Designing a minibinder against carbon monoxide dehydrogenase subunit G

The target was carbon monoxide dehydrogenase subunit G from Halobacteriales, or possibly one domain of it. Its site was a largely hydrophobic pocket lined by strands, helices and loops, with charged residues around it. All structures and binding effects described here were computed rather than measured.

Target sequence: MASEDANQDATTVSVTVERRLDAPPEVVWDSIGDISVTRAMLPGCEKLDFGVDRDYVEAGDEGTATIAIGIGPISPSFETDVEVLRRDYPEMAITASGSAAGSTFDTTADLSLAATDGGEQTDVTWDATAAVTGRVETFSGALKPVVAEVAQRFFEQLDDHVTGRTEQSD

Starting binder sequence: NDDGFGLMPMPFLFVIVIYALDFILENGDDDDDDDDDDDDLLRRVLEVFERMFDEALRRYEEYAKNN

The 67-residue binder met the site with an N-terminal loop and two helices. Each trial mutated the best binder so far, called the working design, and was compared with it.

Trial 1 combined p.Phe5Ile in the loop with p.Pro11Gln in the first helix and gave a better predicted binder. Ile5 kept only Leu158 of phenylalanine's target partners. Gln11 retained proline's contacts with the target's Ile94 and Ala109, reached Leu111, and hydrogen-bonded to Trp126 and the backbones of Met92 and Ala109. An amide with such partners can suit an otherwise greasy pocket, though neither mutation was tested alone. Both entered the working design.

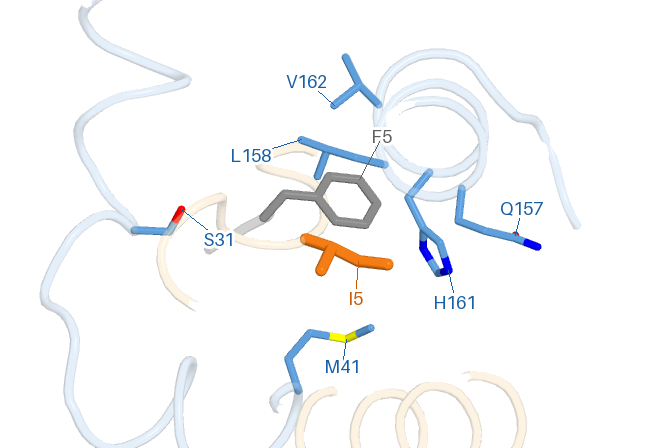
The p.Phe5Ile mutation near target Met41, Leu158 and Val162, with the old side chain gray, the new one orange and target residues blue. Only one of the repeated predictions is pictured each time, with dashes for its possible hydrogen bonds; the text counts only contacts that most of the models share.

Trial 2 introduced p.Gly6Pro in the loop, which was expected to enhance affinity. Glycine had only grazed the target, whereas proline rested against its Met41 and Leu158. The ring probably supplied nonpolar surface while restraining a flexible backbone. Pro6 was carried forward.

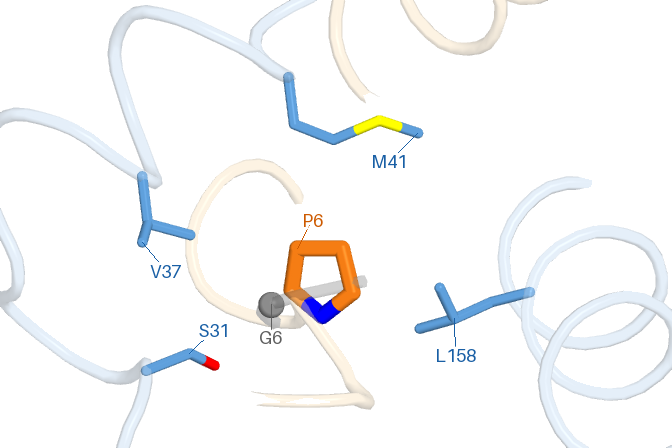
The p.Gly6Pro mutation with target Ser31, Val37, Met41 and Leu158.

In trial 3, p.Val15Ala in the first helix left predicted affinity about the same. Valine had touched the target's Thr80 and Phe105, and alanine kept only Phe105, suggesting that the extra methyl groups contributed little. Val15 stayed.

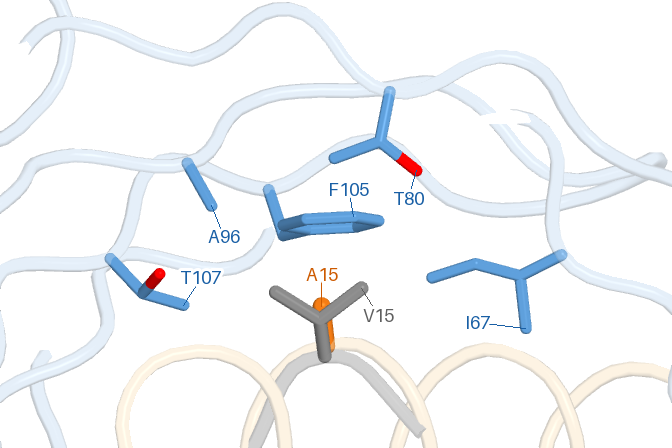
The p.Val15Ala mutation near target Thr80 and Phe105.

Trial 4 tested p.Leu42Phe in the second helix, and the result was a comparable predicted binder. Leucine had met the target's Val146, and the larger ring also reached Pro145 and Glu149. Touching more residues brought no evident benefit, and the mutation was set aside.

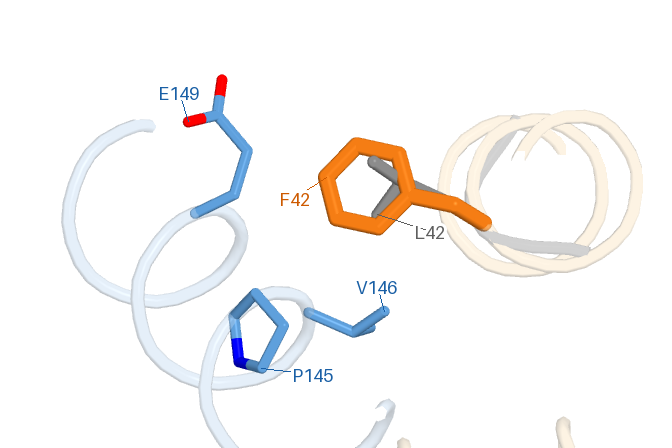
The p.Leu42Phe mutation with target Pro145, Val146 and Glu149.

Trial 5 placed p.Ile18Trp in the first helix and produced a poorer predicted binder. Tryptophan kept isoleucine's target partners, Phe105 and Val132, and added Ser103, Thr104 and Val136. However, the binder's Asp22 lost its hydrogen bonds to the backbones of target Ala101 and Gly102. The bulky indole may have disturbed that neighboring network, and Ile18 was retained.

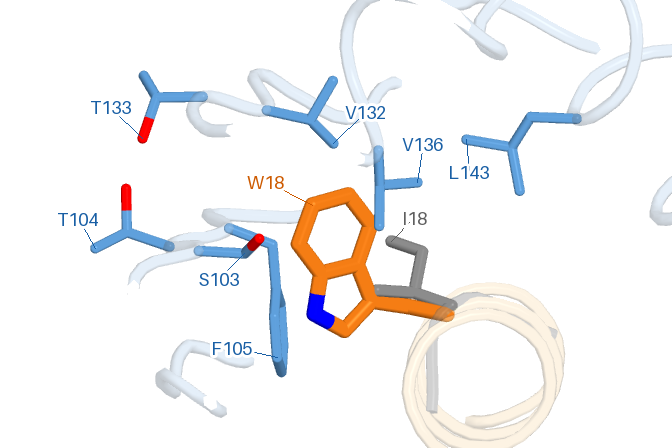
The p.Ile18Trp mutation among target Ser103, Thr104, Phe105, Val132 and Val136.

With p.Phe23Ala in the first helix, trial 6 was expected to leave affinity essentially unchanged. Phenylalanine had lain against the target's Ile69, Ile71 and Pro76, while alanine reached only Ile71. The ring therefore seemed dispensable, but without a gain the working design stood.

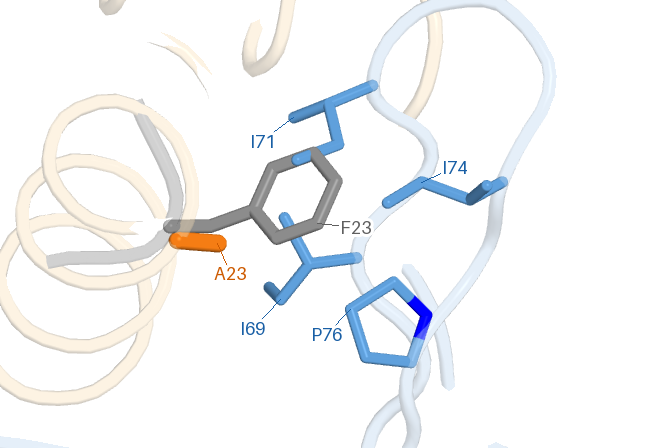
The p.Phe23Ala mutation near target Ile69, Ile71 and Pro76.

Trial 7 paired p.Phe14Pro in the first helix with p.Phe49Met in the second, and was expected to reduce affinity. Phe14 had nestled among target residues including Val13, Ala128, Ala130 and Val147, whereas proline met only Trp126. Met49 kept the target's Val150 but lost Phe154. Lost aromatic packing and proline's tendency to distort helices were both plausible causes. Neither mutation was kept.

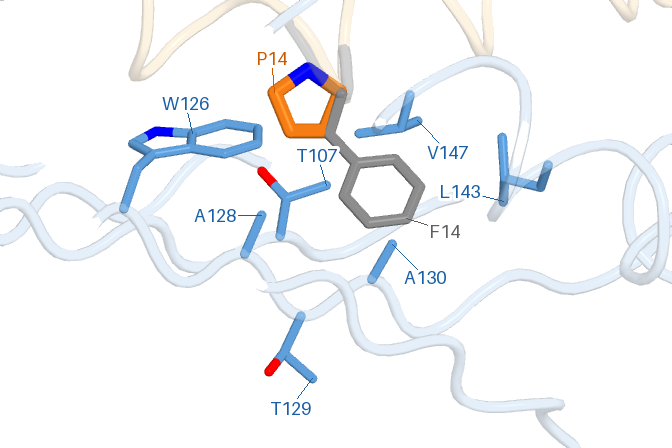
The p.Phe14Pro mutation near target Trp126, Ala128, Ala130 and Val147.

Trial 8 joined p.Val15Glu in the first helix to p.Ala64Trp in the second, giving a design expected to be a weaker binder. Glu15 still touched the target's Phe105 but exchanged Thr80 for a hydrogen bond to Thr107. Trp64 reached the target's Val37, where alanine had made no lasting contact. Since alanine had been tolerated at position 15, burying a charge seemed a likelier problem than losing valine, although Trp64 could also have contributed. The pair was dropped.

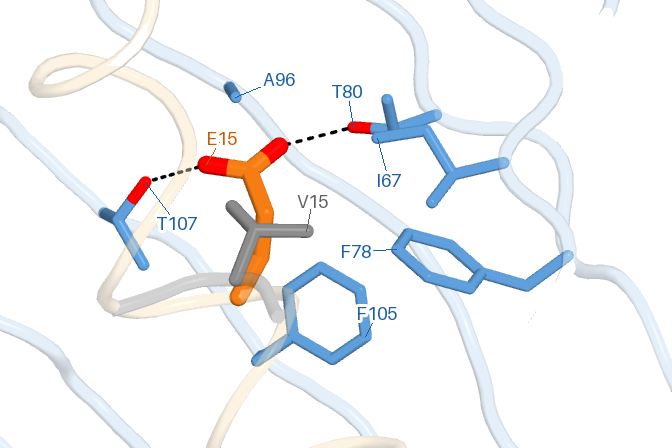
The p.Val15Glu mutation near target Thr80, Phe105 and Thr107.

In trial 9, p.Met10Gln in the first helix and p.Met52Leu in the second made a much poorer predicted binder. Gln10 preserved methionine's contacts with the target's Trp126, Phe154 and Phe155 and added Leu111. Leu52 kept the target's Pro43 and Ile69 and added Gly44. These contacts hardly explained the decline. One possibility was the cost of burying an amide among aromatic rings with no new hydrogen bond. Both methionines remained.

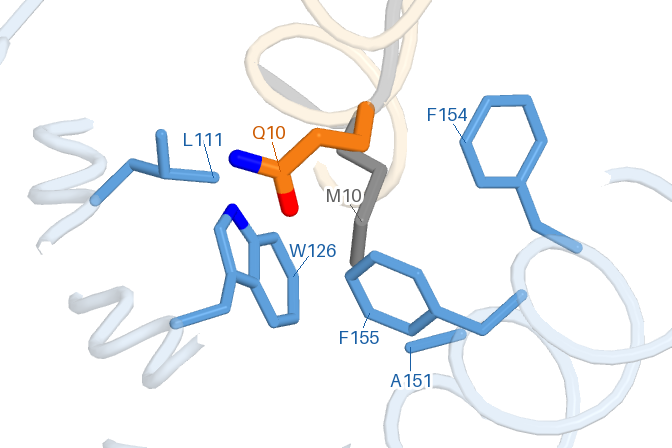
The p.Met10Gln mutation with target Leu111, Trp126, Phe154 and Phe155.

Trial 10 made p.Leu46Arg and p.Tyr60Ile, both in the second helix, and was expected to reduce affinity sharply. Leu46 had lain against the target's Glu149, Val150 and Arg153, but arginine offered only a salt bridge to Glu149. Ile60 kept the target's Met41 and traded Ala40 for His161. An exposed salt bridge may have been a poor substitute for nonpolar packing, though the loss of tyrosine could have mattered too. Neither was adopted.

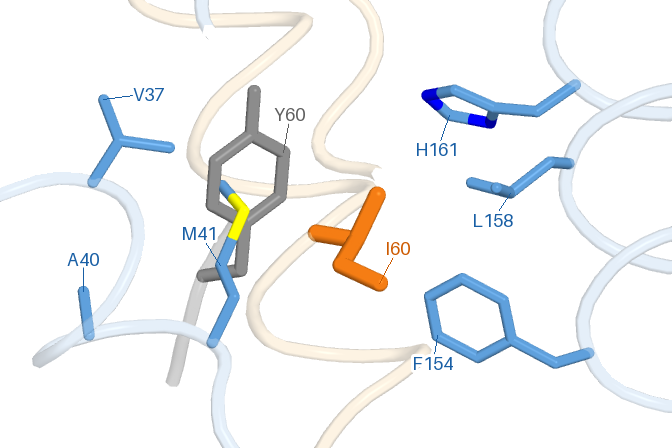
The p.Tyr60Ile mutation near target Ala40, Met41 and His161.

Trial 11 brought p.Ala56Ser and p.Leu57Trp into the second helix, and the design was expected to be a stronger binder. Ala56 had touched the target's Pro43, whereas serine met Met41 and hydrogen-bonded to its backbone. Trp57 kept leucine's target partners, Met41 and His161, added Leu158, and both touched and hydrogen-bonded to Gln157. A small hydroxyl and a broad indole apparently suited this patch, though their shares could not be separated. Both joined the working design.

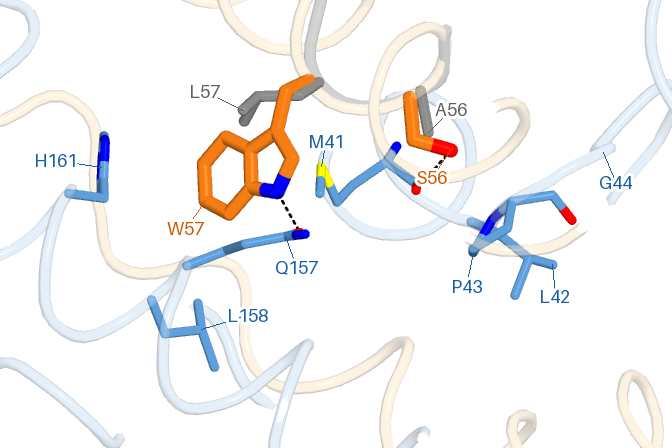
The p.Leu57Trp and p.Ala56Ser mutations with target Met41, Pro43, Gln157, Leu158 and His161.

Trial 12 combined p.Gly4Pro in the loop with p.Leu41Val in the second helix, yielding a similar predicted binder. Pro4 kept glycine's backbone hydrogen bond to the target's His161 and added contact with Val37. Val41 touched the target's Phe139, as leucine had. The existing interactions at both positions survived, and the working design was unchanged.

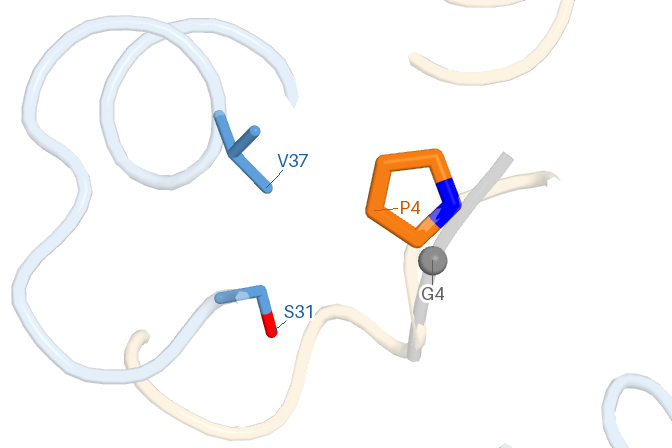
The p.Gly4Pro mutation near target Ser31 and Val37.

Trial 13 coupled p.Gly4Pro with p.Ile16Leu in the first helix, and predicted affinity barely moved. Pro4 made the same contacts as in the previous trial, and Leu16 matched isoleucine against the target's Pro43 and Ile67. Either isomer seemed to fit, and neither mutation was carried forward.

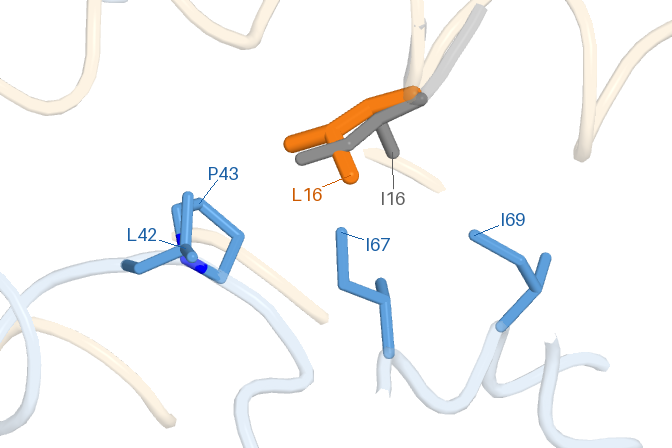
The p.Ile16Leu mutation near target Pro43 and Ile67.

Trial 14 introduced p.Leu21Tyr in the first helix and p.Ser56Trp in the second, giving a far poorer predicted binder. Position 21 shifted from the target's Val136 to Val146. Trp56 gave up serine's hydrogen bond to target Met41 and leaned on Pro43 and Phe154, while the binder's Pro9 lost contact with Phe154. Crowding where alanine and serine had fitted was a reasonable inference, but Tyr21 might have shared the blame. Both were discarded.

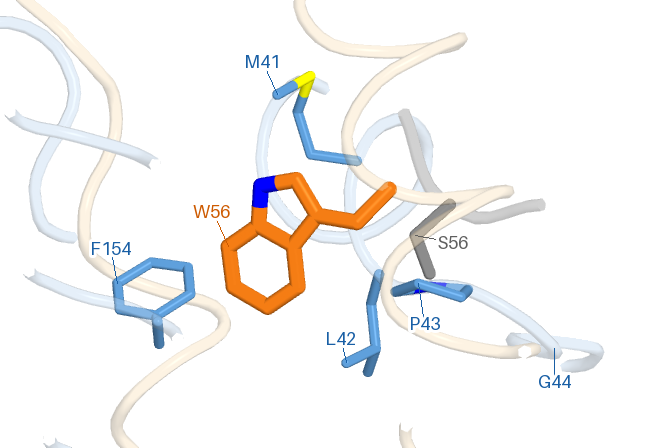
The p.Ser56Trp mutation near target Met41, Pro43 and Phe154.

In trial 15, p.Phe23Tyr in the first helix and p.Tyr63Trp in the second were together expected to have little effect on affinity. Tyr23 kept the target's Pro76 and added Ile69, while Trp63 covered the same target residues as tyrosine, Ser36, Val37 and Ala40. These aromatic exchanges appeared tolerable but were not kept.

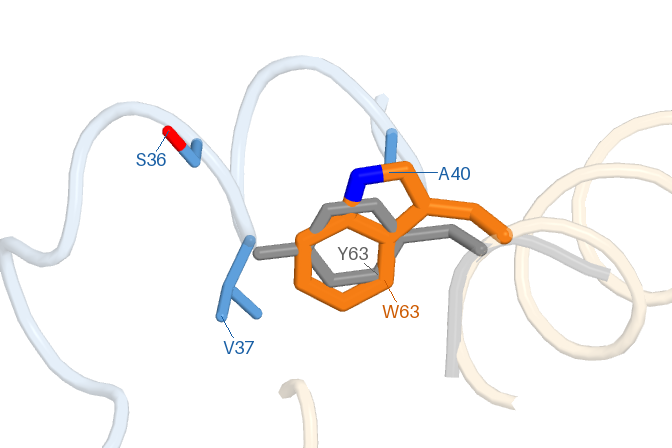
The p.Tyr63Trp mutation with target Ser36, Val37 and Ala40.

Trial 16 applied p.Leu7Trp and p.Met8Asn at the start of the first helix, and the design was expected to be a much weaker binder. Leu7 had sat among the target's Ile32, Leu111, Val124 and Phe155, but tryptophan faced a different patch that included Ile35, Leu42 and Phe50. Asn8 kept the target's Met92 and gained Ile94, losing Ile32 and Thr38. The modelled pose shifted, perhaps because of excess bulk, added polarity or both. The working design stood.

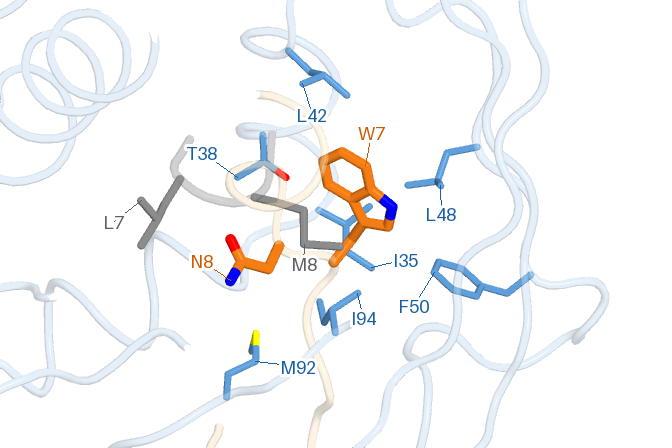
The p.Leu7Trp and p.Met8Asn mutations, with the old binder laid onto the new pose, near target Ile35, Leu42, Phe50, Met92 and Ile94.

Trial 17 tested p.Tyr63Arg in the second helix, which was expected to reduce affinity. Tyrosine had covered the target's Ser36, Val37 and Ala40, whereas arginine only brushed Ala40. Together with the tolerance of tryptophan, this suggested that the patch preferred a flat ring to a flexible, charged chain. Tyr63 stayed.

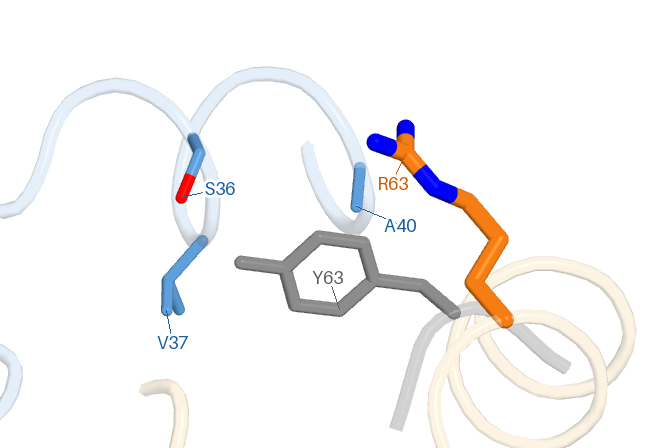
The p.Tyr63Arg mutation near target Ser36, Val37 and Ala40.

The best design overall came from trial 11 and carried p.Phe5Ile, p.Gly6Pro, p.Pro11Gln, p.Ala56Ser and p.Leu57Trp. It was a far better predicted binder than the starting design, with a confidently modelled interface.

Final binder sequence: NDDGIPLMPMQFLFVIVIYALDFILENGDDDDDDDDDDDDLLRRVLEVFERMFDESWRRYEEYAKNN

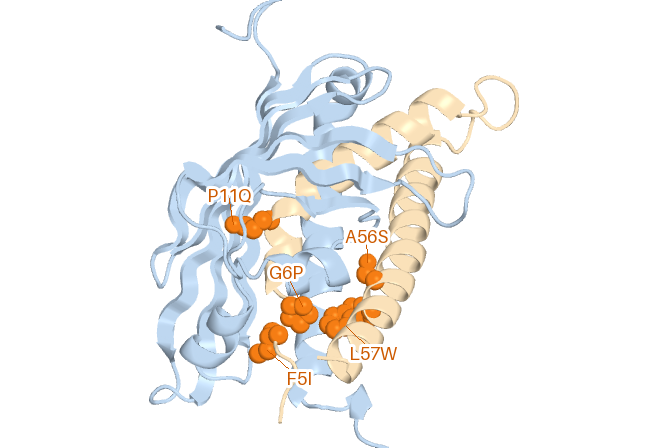
The whole final complex, with the target pale blue, the binder pale orange and side chains that differ from the start as orange spheres.

For this target, the predictions favored a first helix that filled the pocket with hydrophobic side chains, notably the binder's Leu7, Met8, Met10 and Phe14, with a moderately sized Ile18 and a rigid Pro6 in the preceding loop. Polar groups fitted where they had partners: binder Gln11 with the target's strand backbone and Trp126, and binder Asp22 with the target's Ala101 to Ser103 and Arg135. On the second helix, the favored design had a nonpolar Leu46, a small hydrogen-bonding Ser56, a broad Trp57 against the target's Gln157 and His161, and aromatic rings at 60 and 63. Binder position 23 was permissive, and 15 tolerated a smaller nonpolar residue.

The predictions argued most directly against tryptophan at binder position 18 and arginine at 63. Less certainly, because the mutations came in pairs, they discouraged bulky rings at 7, 21 and 56, proline at 14, and polar or charged replacements at 8, 10, 15 and 46. Extra contacts alone did not ensure a better predicted binder, particularly when they came at the expense of existing packing or hydrogen bonds.